The target, a bacterial demethylase: MNKSLSDDWRRHGQEKYLKGAKLIARDYNPYKPGWDHDHCAFCGDTFSMNEGDIKQGYSTIDSYYWICNQCYDDFKDEFEWQIEDMKE

The starting binder, a nanobody: EVQLVESGGGLVKPGGSLRLSCAASGFTISDVRMAWFRQAPGKEREFVSAIYRDGYTKFADSVKGRFTISRDNAKNSLYLQMNSLRAEDTAVYYCAALERTYYGTRRSYEFQYWGQGTLVTVSS

In silico complex, binder last:
């Protein structure tokens, strides 16, 4: 029997702006020179090019929000995310 | 012998302010993720705010814009500044610490260390 993560401390209001969002699976890429990290919208763990930080995950189309793989797997059913393919 | 001791709770009227403190011992607070949680009577404990090793902060949506979190590494202390308090902010507030650990290939998200709590009552 699987149980929802609805009482998880990582979820604290994100449904207001991330539920139903379209996400792209992608490598982390700094937005511009001098911009060097982001944080997972749920757990807060760091995306950056530095050793030990997260190098890939999911972002909103505008790259404003990032979600690590673990939090994606944990919350994807609750948040009903839709994965978009990036055309290269 | 890790200890977290909260202080600064009390009775305040709606719209008022309080500053909570958490004195930490047995570890260096800048090395870990620190957080505030709260528990109202008859409810489950809920996340309020966190400060990360690199200074990044997160807030529950219900307190964003009204609360701020900070730390003083020299005093090994964590703070929660609460402004524009509402009756629904009434709760016991807990300081907590999370050292990065793994459970198999997954990162652990359970906070390991907890204080005893300090009561905040917001009432007319």
């Amino acid at each position: 029997m699987n149980k929802s993560l609805s009482d998880d401390w990582r979820r604290h209001g994100q449904e207001k702006y991330l539920k139903g969002a379209k996400l792209i699976a992608r490598d982390y890429n700094p937005y511009k020179p001098g911009w060097d990290h982001d944080h997972c919208a749920f757990c807060g763990d760091t995306f950056s090019m530095n050793e030990g930080d997260i190098k890939q995950g999911y972002s909103t189309i505008d790259s404003y929000y990032w979600i690590c793989n673990q939090c994606y797997d944990d919350f994807k059913d609750e948040f009903e995310w839709q994965i978009e393919d990036m055309k290269e | 012998e890790v200890q977290l001791v909260e202080s600064g709770g009390g009775l305040v009227k709606p719209g008022g302010s309080l500053r909570l403190s958490c004195a930490a011992s047995g570890f260096t607070i800048s090395d870990v993720r620190m957080a505030w949680f709260r528990q109202a009577p008859g409810k489950e404990r809920e996340f309020v705010s966190a400060i990360y090793r690199d200074g990044y902060t997160k807030f529950a949506d219900s307190v964003k814009g009204r609360f701020t979190i900070s730390r003083d590494n020299a005093k090994n202390s964590l703070y929660l500044q609460m402004n524009s308090l509402r009756a629904e902010d009434t709760a016991v507030y807990y300081c907590a610490a999370l050292e990065r650990t793994y459970y198999g290939t997954r990162r652990s998200y359970e906070f390991q260390y907890w204080g005893q709590g300090t009561l905040v009552t917001v009432s007319s």

The target site combines the aromatic side chains of Trp9, His12 and His39, an accessible stretch of backbone around Cys43 and Gly44, and a polar group comprising Asp45, Gln70 and Asp74. The nanobody meets it with all three CDR loops and part of its framework. Every structure and binding effect here is predicted, and none is measured. Residues are numbered sequentially along each chain rather than by an antibody scheme, and all replacements are in the binder.

## Round 1: Positions 56, 107 and 111

Tyr56His/Arg107Leu/Phe111Leu is predicted to reduce affinity sharply relative to the start. Originally, the binder's Tyr56 rests against target His39, its Phe111 against Trp9, and its Arg107 forms a salt bridge with Asp45. Leucine supplies neither a charge nor an aromatic face, which may explain the loss, though the variant has no reliable modelled placement.

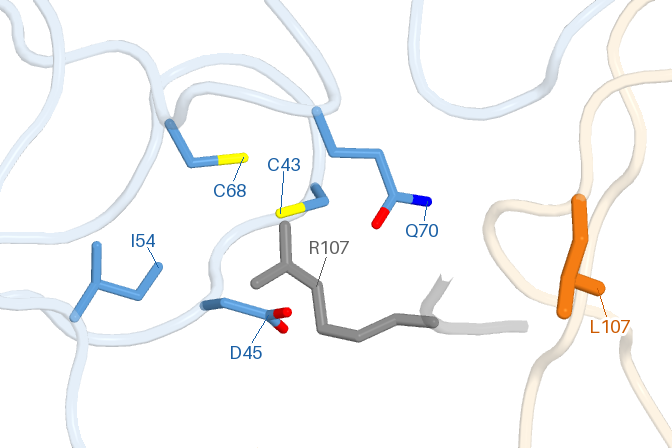
Arg107Leu overlaid on the earlier pose, with the old side chain gray, the new one orange and target residues, including Asp45 and Gln70, blue. In every panel, a dashed line is a polar contact in that particular model; only those that persist from model to model count as bonds in the text.

## Round 2: Neighboring arginines

In the computation, Arg106Gly/Arg107Ser is predicted to weaken binding greatly. Both CDR3 arginines lie against target Gln70, the first pairing with target Asp74 and the second with Asp45. Glycine and serine are short and uncharged, so both salt bridges presumably go. The starting design stays.

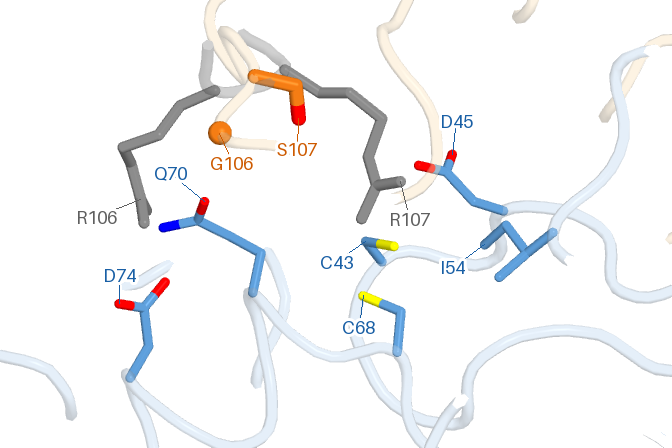
Arg106Gly and Arg107Ser near target Asp45, Gln70 and Asp74.

## Round 3: Two hydroxyls and an arginine

In a word, the prediction for Tyr52Phe/Tyr56Phe/Arg107Gly is worse. Phenylalanine preserves both rings but lacks the hydroxyl with which binder Tyr52 can hydrogen bond to the target's Cys43 backbone. Glycine removes the side chain that pairs with target Asp45. Without a dependable pose, this round cannot separate those costs.

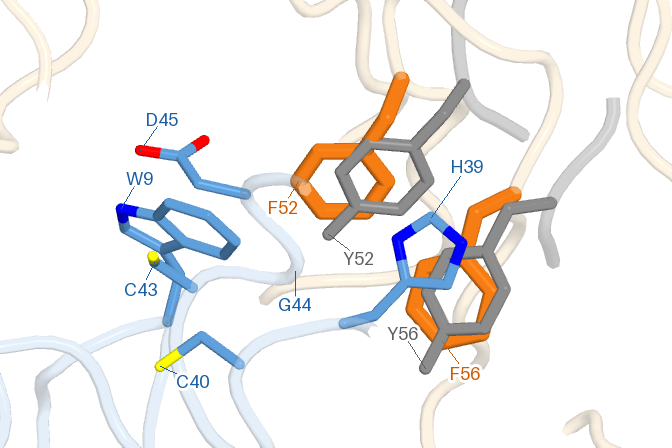
Tyr52Phe and Tyr56Phe beside target His39, Cys43 and Gly44.

## Round 4: A CDR2 pair

When it comes to Tyr56Asn/Lys58Tyr, predicted binding gets far worse. In the starting binder, Lys58 lies along target His12 and donates a hydrogen bond to the backbone of target Ala41. A rigid ring may fit poorly in place of that flexible chain, while asparagine offers target His39 less surface than tyrosine does.

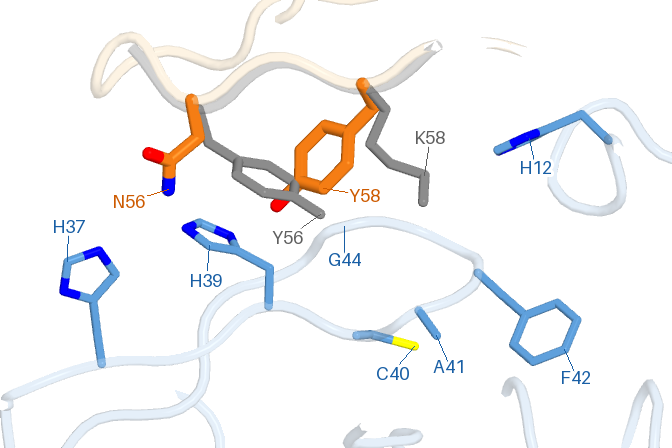
Lys58Tyr and Tyr56Asn overlaid on the earlier pose, near target His12, His39 and Ala41.

## Round 5: Arginines in CDR1 and CDR3

For the modelled complex, Arg33Asn/Arg107Thr is a strongly affinity-reducing change. Both binder arginines form salt bridges with target Asp45, and Arg33 also hydrogen bonds to the target's Cys43 backbone. The new contacts are uncertain, but two short, neutral side chains probably leave that carboxylate poorly partnered.

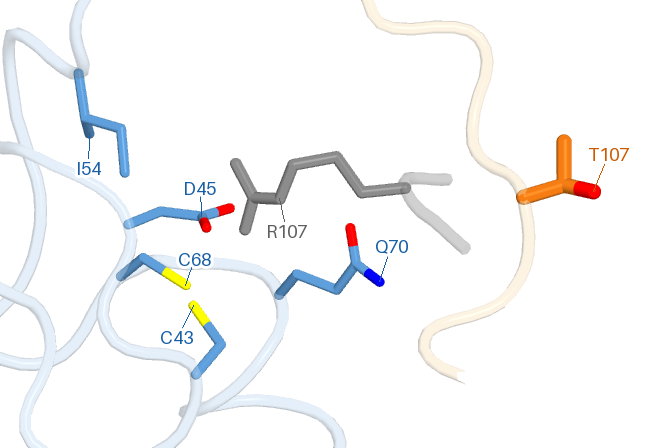
Arg107Thr overlaid on the earlier pose, near target Asp45 and Gln70.

## Round 6: Positions 52, 56 and 107

Tyr52Phe/Tyr56Asn/Arg107Tyr is computed to weaken binding by a wide margin. Tyrosine retains bulk at binder position 107 but cannot reproduce the salt bridge to target Asp45. The hydroxyl facing target Cys43 and the ring facing His39 disappear too, so several losses could be adding up.

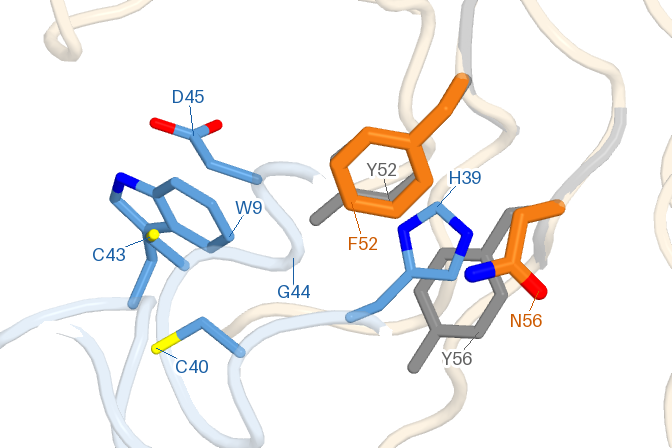
Tyr52Phe and Tyr56Asn overlaid on the earlier pose, beside target His39, Cys43 and Gly44.

## Round 7: Leucine and glutamine

The one-word forecast for Tyr56Leu/Lys58Gln is worse. Leucine is hydrophobic but has no flat face to lay against target His39. Glutamine can donate a hydrogen bond, yet it is shorter than lysine and may miss the target's Ala41 backbone. No trustworthy pose is available to check either idea.

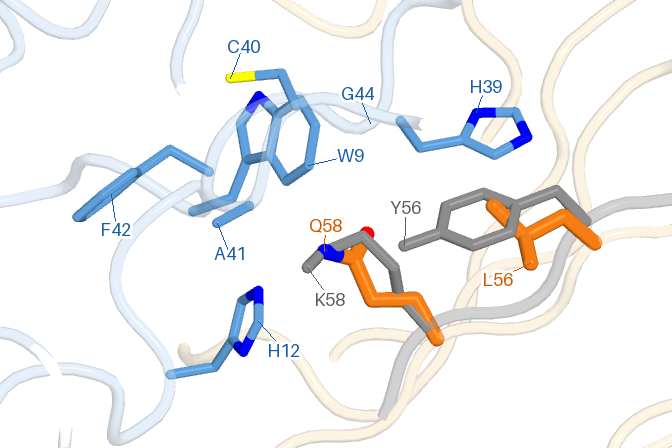
Lys58Gln and Tyr56Leu near target His12, His39 and Ala41.

## Round 8: A CDR3 pair

With Arg106Gly/Tyr109Asn, modelled binding falls steeply. The starting binder's Tyr109 nestles among target Trp9, Arg10, Cys43 and Gln70, with its backbone hydrogen bonded to Trp9. Asparagine could keep that bond but would probably leave much of the space empty, and glycine gives up the salt bridge to target Asp74.

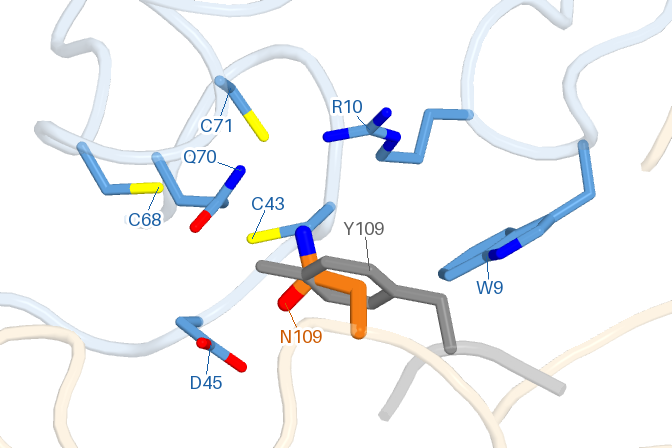
Tyr109Asn among target Trp9, Arg10, Cys43 and Gln70.

## Round 9: Rearranging charges

Asp54Arg/Lys58Asn/Arg106Lys is expected to be a heavily affinity-reducing change. Binder Asp54 hydrogen bonds to target His39, and arginine brings both extra length and the opposite charge. Asparagine may fall short of target Ala41. Lysine keeps a positive charge available for target Asp74, but its own effect cannot be read from this combination.

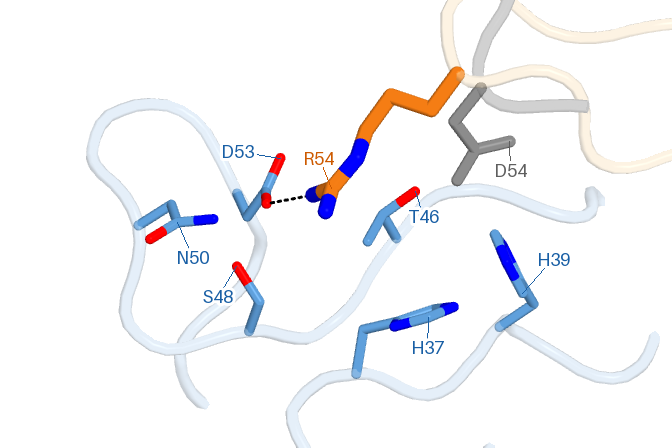
Asp54Arg near target His39 and Thr46.

## Round 10: Across CDR1 and CDR2

The calculation has Arg33Tyr/Tyr56His/Lys58Thr weakening binding. The variant gives up a salt bridge to target Asp45, offers target His39 a smaller, more polar ring, and shortens the chain that reaches target His12 and Ala41. Its placement is unresolved, and any of these could contribute.

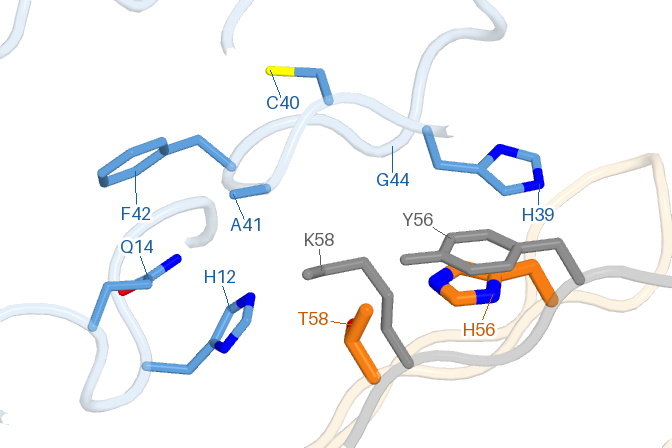
Lys58Thr and Tyr56His near target His12, His39 and Ala41.

## Round 11: Lysine and serine

Summed up briefly, Arg107Lys/Tyr109Ser is predicted to be much worse, leaving the start as the best design so far. Lysine keeps the charge that suits target Asp45, though not arginine's forked hydrogen-bonding tip. Serine removes the ring lying among target Trp9, Arg10, Cys43 and Gln70. Retaining the charge is apparently not enough to sustain this pair.

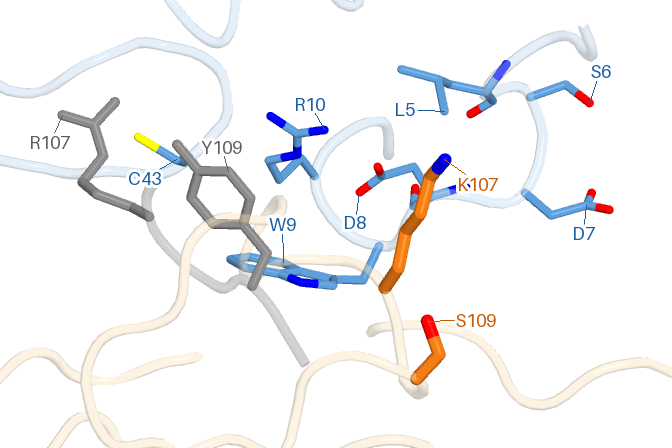
Tyr109Ser and Arg107Lys overlaid on the earlier pose, near target Trp9, Arg10 and Cys43.

## Round 12: Three CDR2 replacements

As for Tyr52Phe/Tyr56Phe/Lys58Met, predicted binding gets better, and this becomes the best design so far. Binder Phe52 still meets target Cys43 and Gly44 despite losing its hydrogen bond, and Phe56 stays against target His39. Met58 trades lysine's hydrogen bond for light contact with target His12 and the stretch from Cys40 to Gly44.

Round 3 has the same phenylalanines, so the difference lies in adding Met58, keeping Arg107, or both. A flexible, nonpolar chain may suit this spot because it avoids the cost of burying a charge.

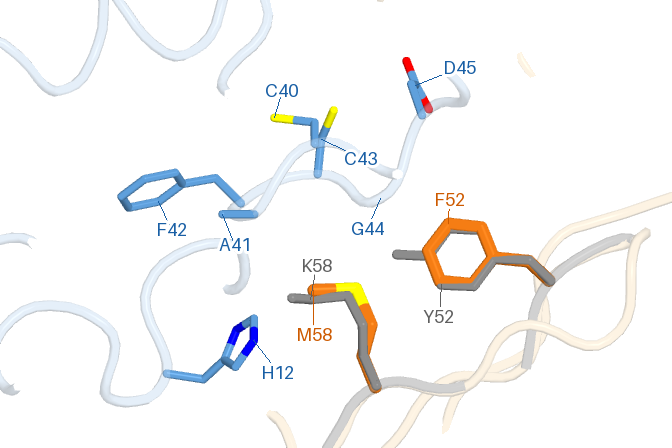
Lys58Met and Tyr52Phe near target His12, Ala41, Cys43 and Gly44.

## Round 13: Positions 33 and 109

Added to the round 12 design, Arg33Tyr/Tyr109Met is a predicted affinity-enhancing change, and both replacements carry forward. Binder Tyr33 leans on target Asp45 and hydrogen bonds to it, replacing arginine's salt bridge and its bond to the Cys43 backbone. Met109 keeps the backbone bond to target Trp9 and still fits against Arg10, Cys43 and Gln70, though no longer against Trp9.

Binder Arg106 also ceases to sit close to target Arg10, which may ease repulsion. Neither replacement can take the credit alone.

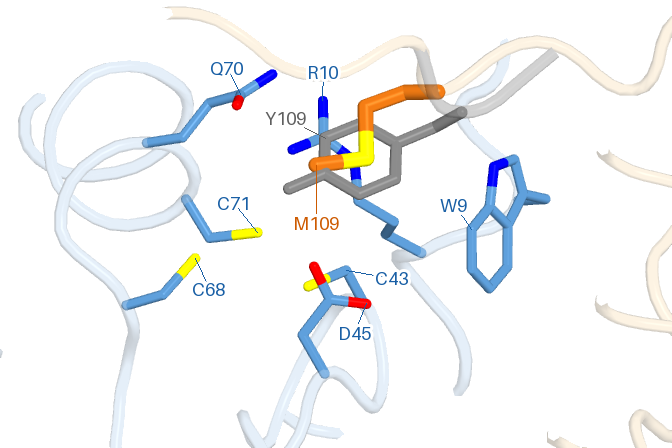
Tyr109Met among target Trp9, Arg10, Cys43 and Gln70.

## Round 14: Positions 52, 100 and 109

Phe52Leu/Arg100Tyr/Met109Tyr is computed to leave binding about unchanged, so the round 13 design stays. Binder Tyr109 regains its fit against target Trp9, while Leu52 keeps target Gly44 but loses Cys43. Tyr100 replaces a salt bridge to target Asp45 with simple contact. Elsewhere, binder Met58 shifts from target His12 to Cys43, and binder Arg107 loses a hydrogen bond to target Gln70. The gains and losses may cancel.

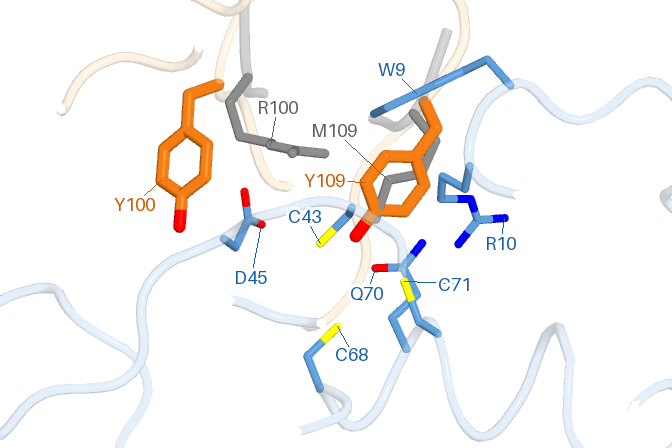
Met109Tyr and Arg100Tyr near target Trp9, Arg10, Asp45 and Gln70.

## Round 15: An alanine and two tyrosines

In a word, Phe52Ala/Phe56Tyr/Arg100Tyr is predicted to be better than the round 13 design, and it becomes the best design so far. Binder Ala52 only grazes target Gly44, while the restored Tyr56 covers both target His39 and Gly44. Tyr100 gives up the salt bridge and scarcely reaches target Asp45.

Binder Tyr33 exchanges its hydrogen bond to target Asp45 for one to the Cys43 backbone, and settles against target Trp9 and Cys43. Perhaps the small alanine makes room for this, outweighing a hydrogen bond lost between binder Arg107 and target Gln70, but no variant isolates it.

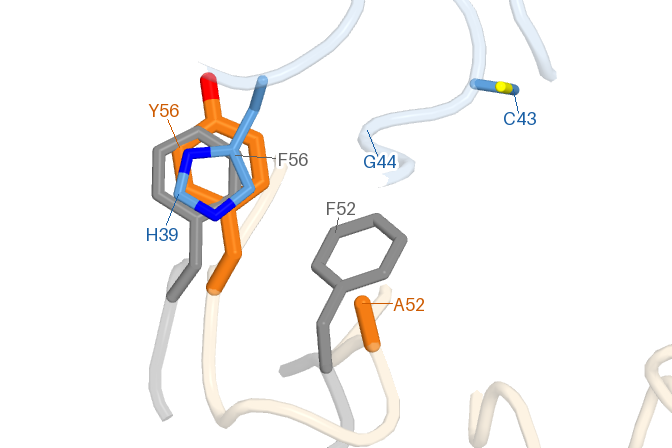
Phe56Tyr and Phe52Ala beside target His39, Cys43 and Gly44.

## Round 16: Three aromatic positions

With Tyr56Trp/Phe59Gly/Phe111Asn, expected binding gets far worse than in the round 15 design. Asparagine removes a ring from beside target Trp9, and tryptophan may be too broad for the space by target His39 and Gly44. Binder Phe59 merely brushes target His12, though glycine there could loosen the backbone. The model gives no firm placement to test these readings.

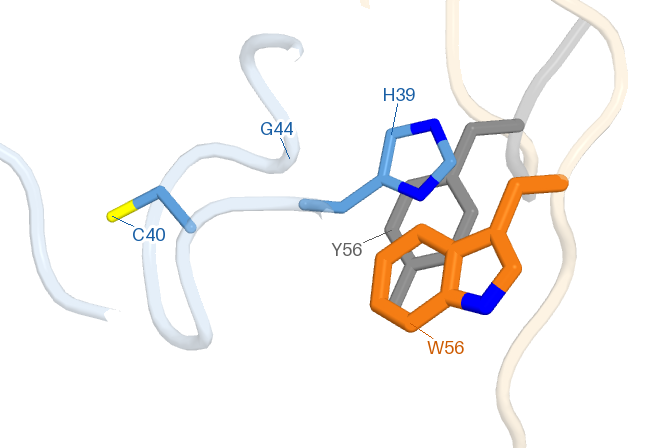
Tyr56Trp beside target His39, Cys40 and Gly44.

## Round 17: Positions 54, 56 and 111

In the modelled complex, Asp54Gln/Tyr56Arg/Phe111Trp reduces affinity greatly. In the best design so far, Asp54 hydrogen bonds to target His39 and Thr46, with Tyr56 also against His39. Removing the acid and swapping the ring for a positive charge may disrupt that arrangement, while the larger tryptophan could crowd target Trp9.

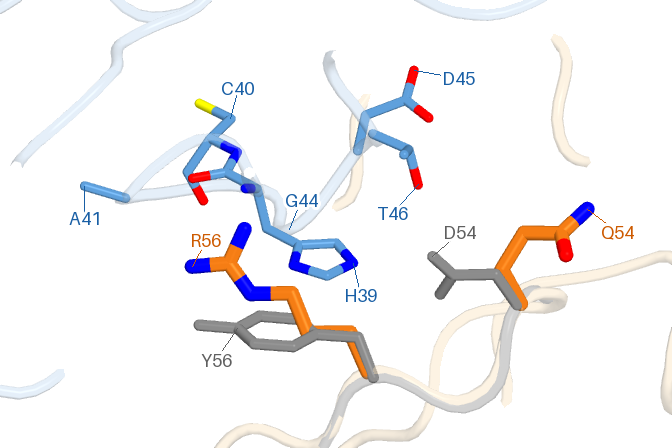
Tyr56Arg and Asp54Gln overlaid on the earlier pose, near target His39, Gly44 and Thr46.

## Round 18: One replacement per loop

Tyr33Met/Tyr56Arg/Thr105Ile is predicted to weaken binding severely. Methionine cannot reproduce the hydrogen bond from binder Tyr33 to the target's Cys43 backbone, and arginine again removes the ring beside target His39. Binder Thr105 makes only glancing contact with target Gln70, so the contacts say little about its part.

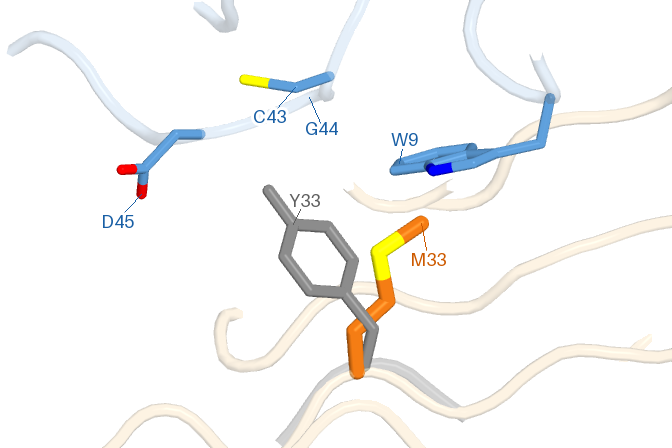
Tyr33Met overlaid on the earlier pose, near target Trp9, Cys43 and Asp45.

## Round 19: Positions 53, 100 and 107

The short verdict on Arg53Ile/Tyr100Lys/Arg107Asn is far worse predicted binding. Binder Arg53 and Tyr100 hardly reach target Asp45, whereas Arg107 forms a salt bridge with it. Losing that bridge is a plausible cause, and a new positive charge at position 100 does not rescue the variant.

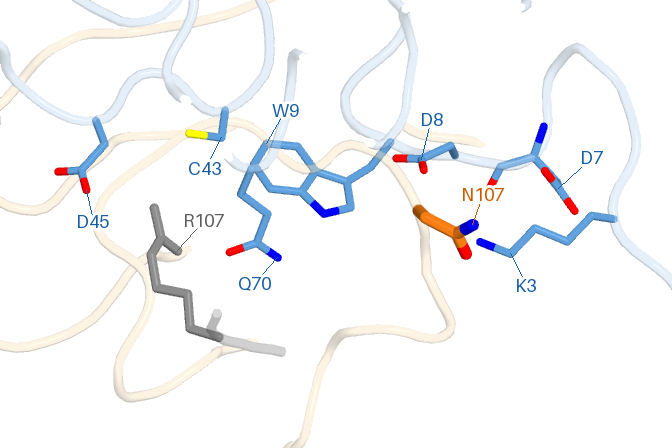
Arg107Asn overlaid on the earlier pose, near target Trp9, Asp45 and Gln70.

## What this target wants

The round 15 design is the best of the series, with far better predicted binding than the start and an interface modelled with moderate confidence. It differs from the start by Arg33Tyr/Tyr52Ala/Lys58Met/Arg100Tyr/Tyr109Met.

Its sequence: EVQLVESGGGLVKPGGSLRLSCAASGFTISDVYMAWFRQAPGKEREFVSAIARDGYTMFADSVKGRFTISRDNAKNSLYLQMNSLRAEDTAVYYCAALEYTYYGTRRSMEFQYWGQGTLVTVSS

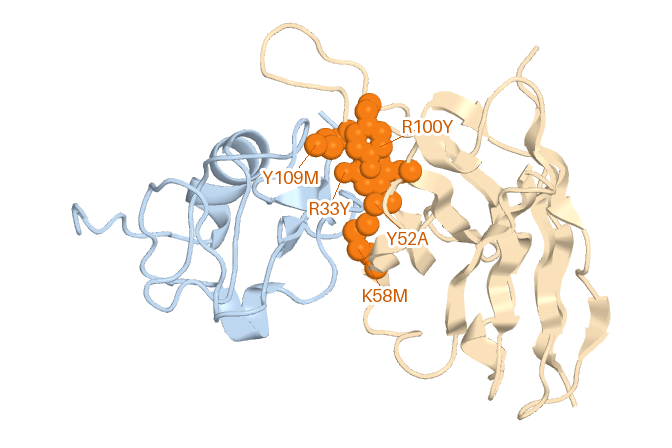
The whole final complex, with the target pale blue, the binder pale orange and side chains that differ from the start as orange spheres.

The predictions favor a hydrophobic surround for target Trp9, supplied by binder Tyr33, Phe37, Phe47, Met58, Leu98 and Phe111. Tyr33 also offers a hydrogen bond to the target's Cys43 backbone. At binder position 109, they favor a sizeable, largely nonpolar side chain, methionine or tyrosine, against target Arg10 and Cys43. Position 56 suits tyrosine or phenylalanine against target His39, while position 52 can be as small as alanine.

Around that core, the favored design keeps specific polar partners: binder Arg107 with target Asp45, binder Arg106 with target Asp74, and binder Asp54 with target His39 and Thr46. Binder Asp61, never varied, pairs with target Lys16.

Because replacements always come in groups, the cautions are inferences. The predictions argue against replacing the binder's Arg107, Arg106, Asp54 or Phe111, putting short polar residues at 58 or 109, and straying from tyrosine or phenylalanine at 56.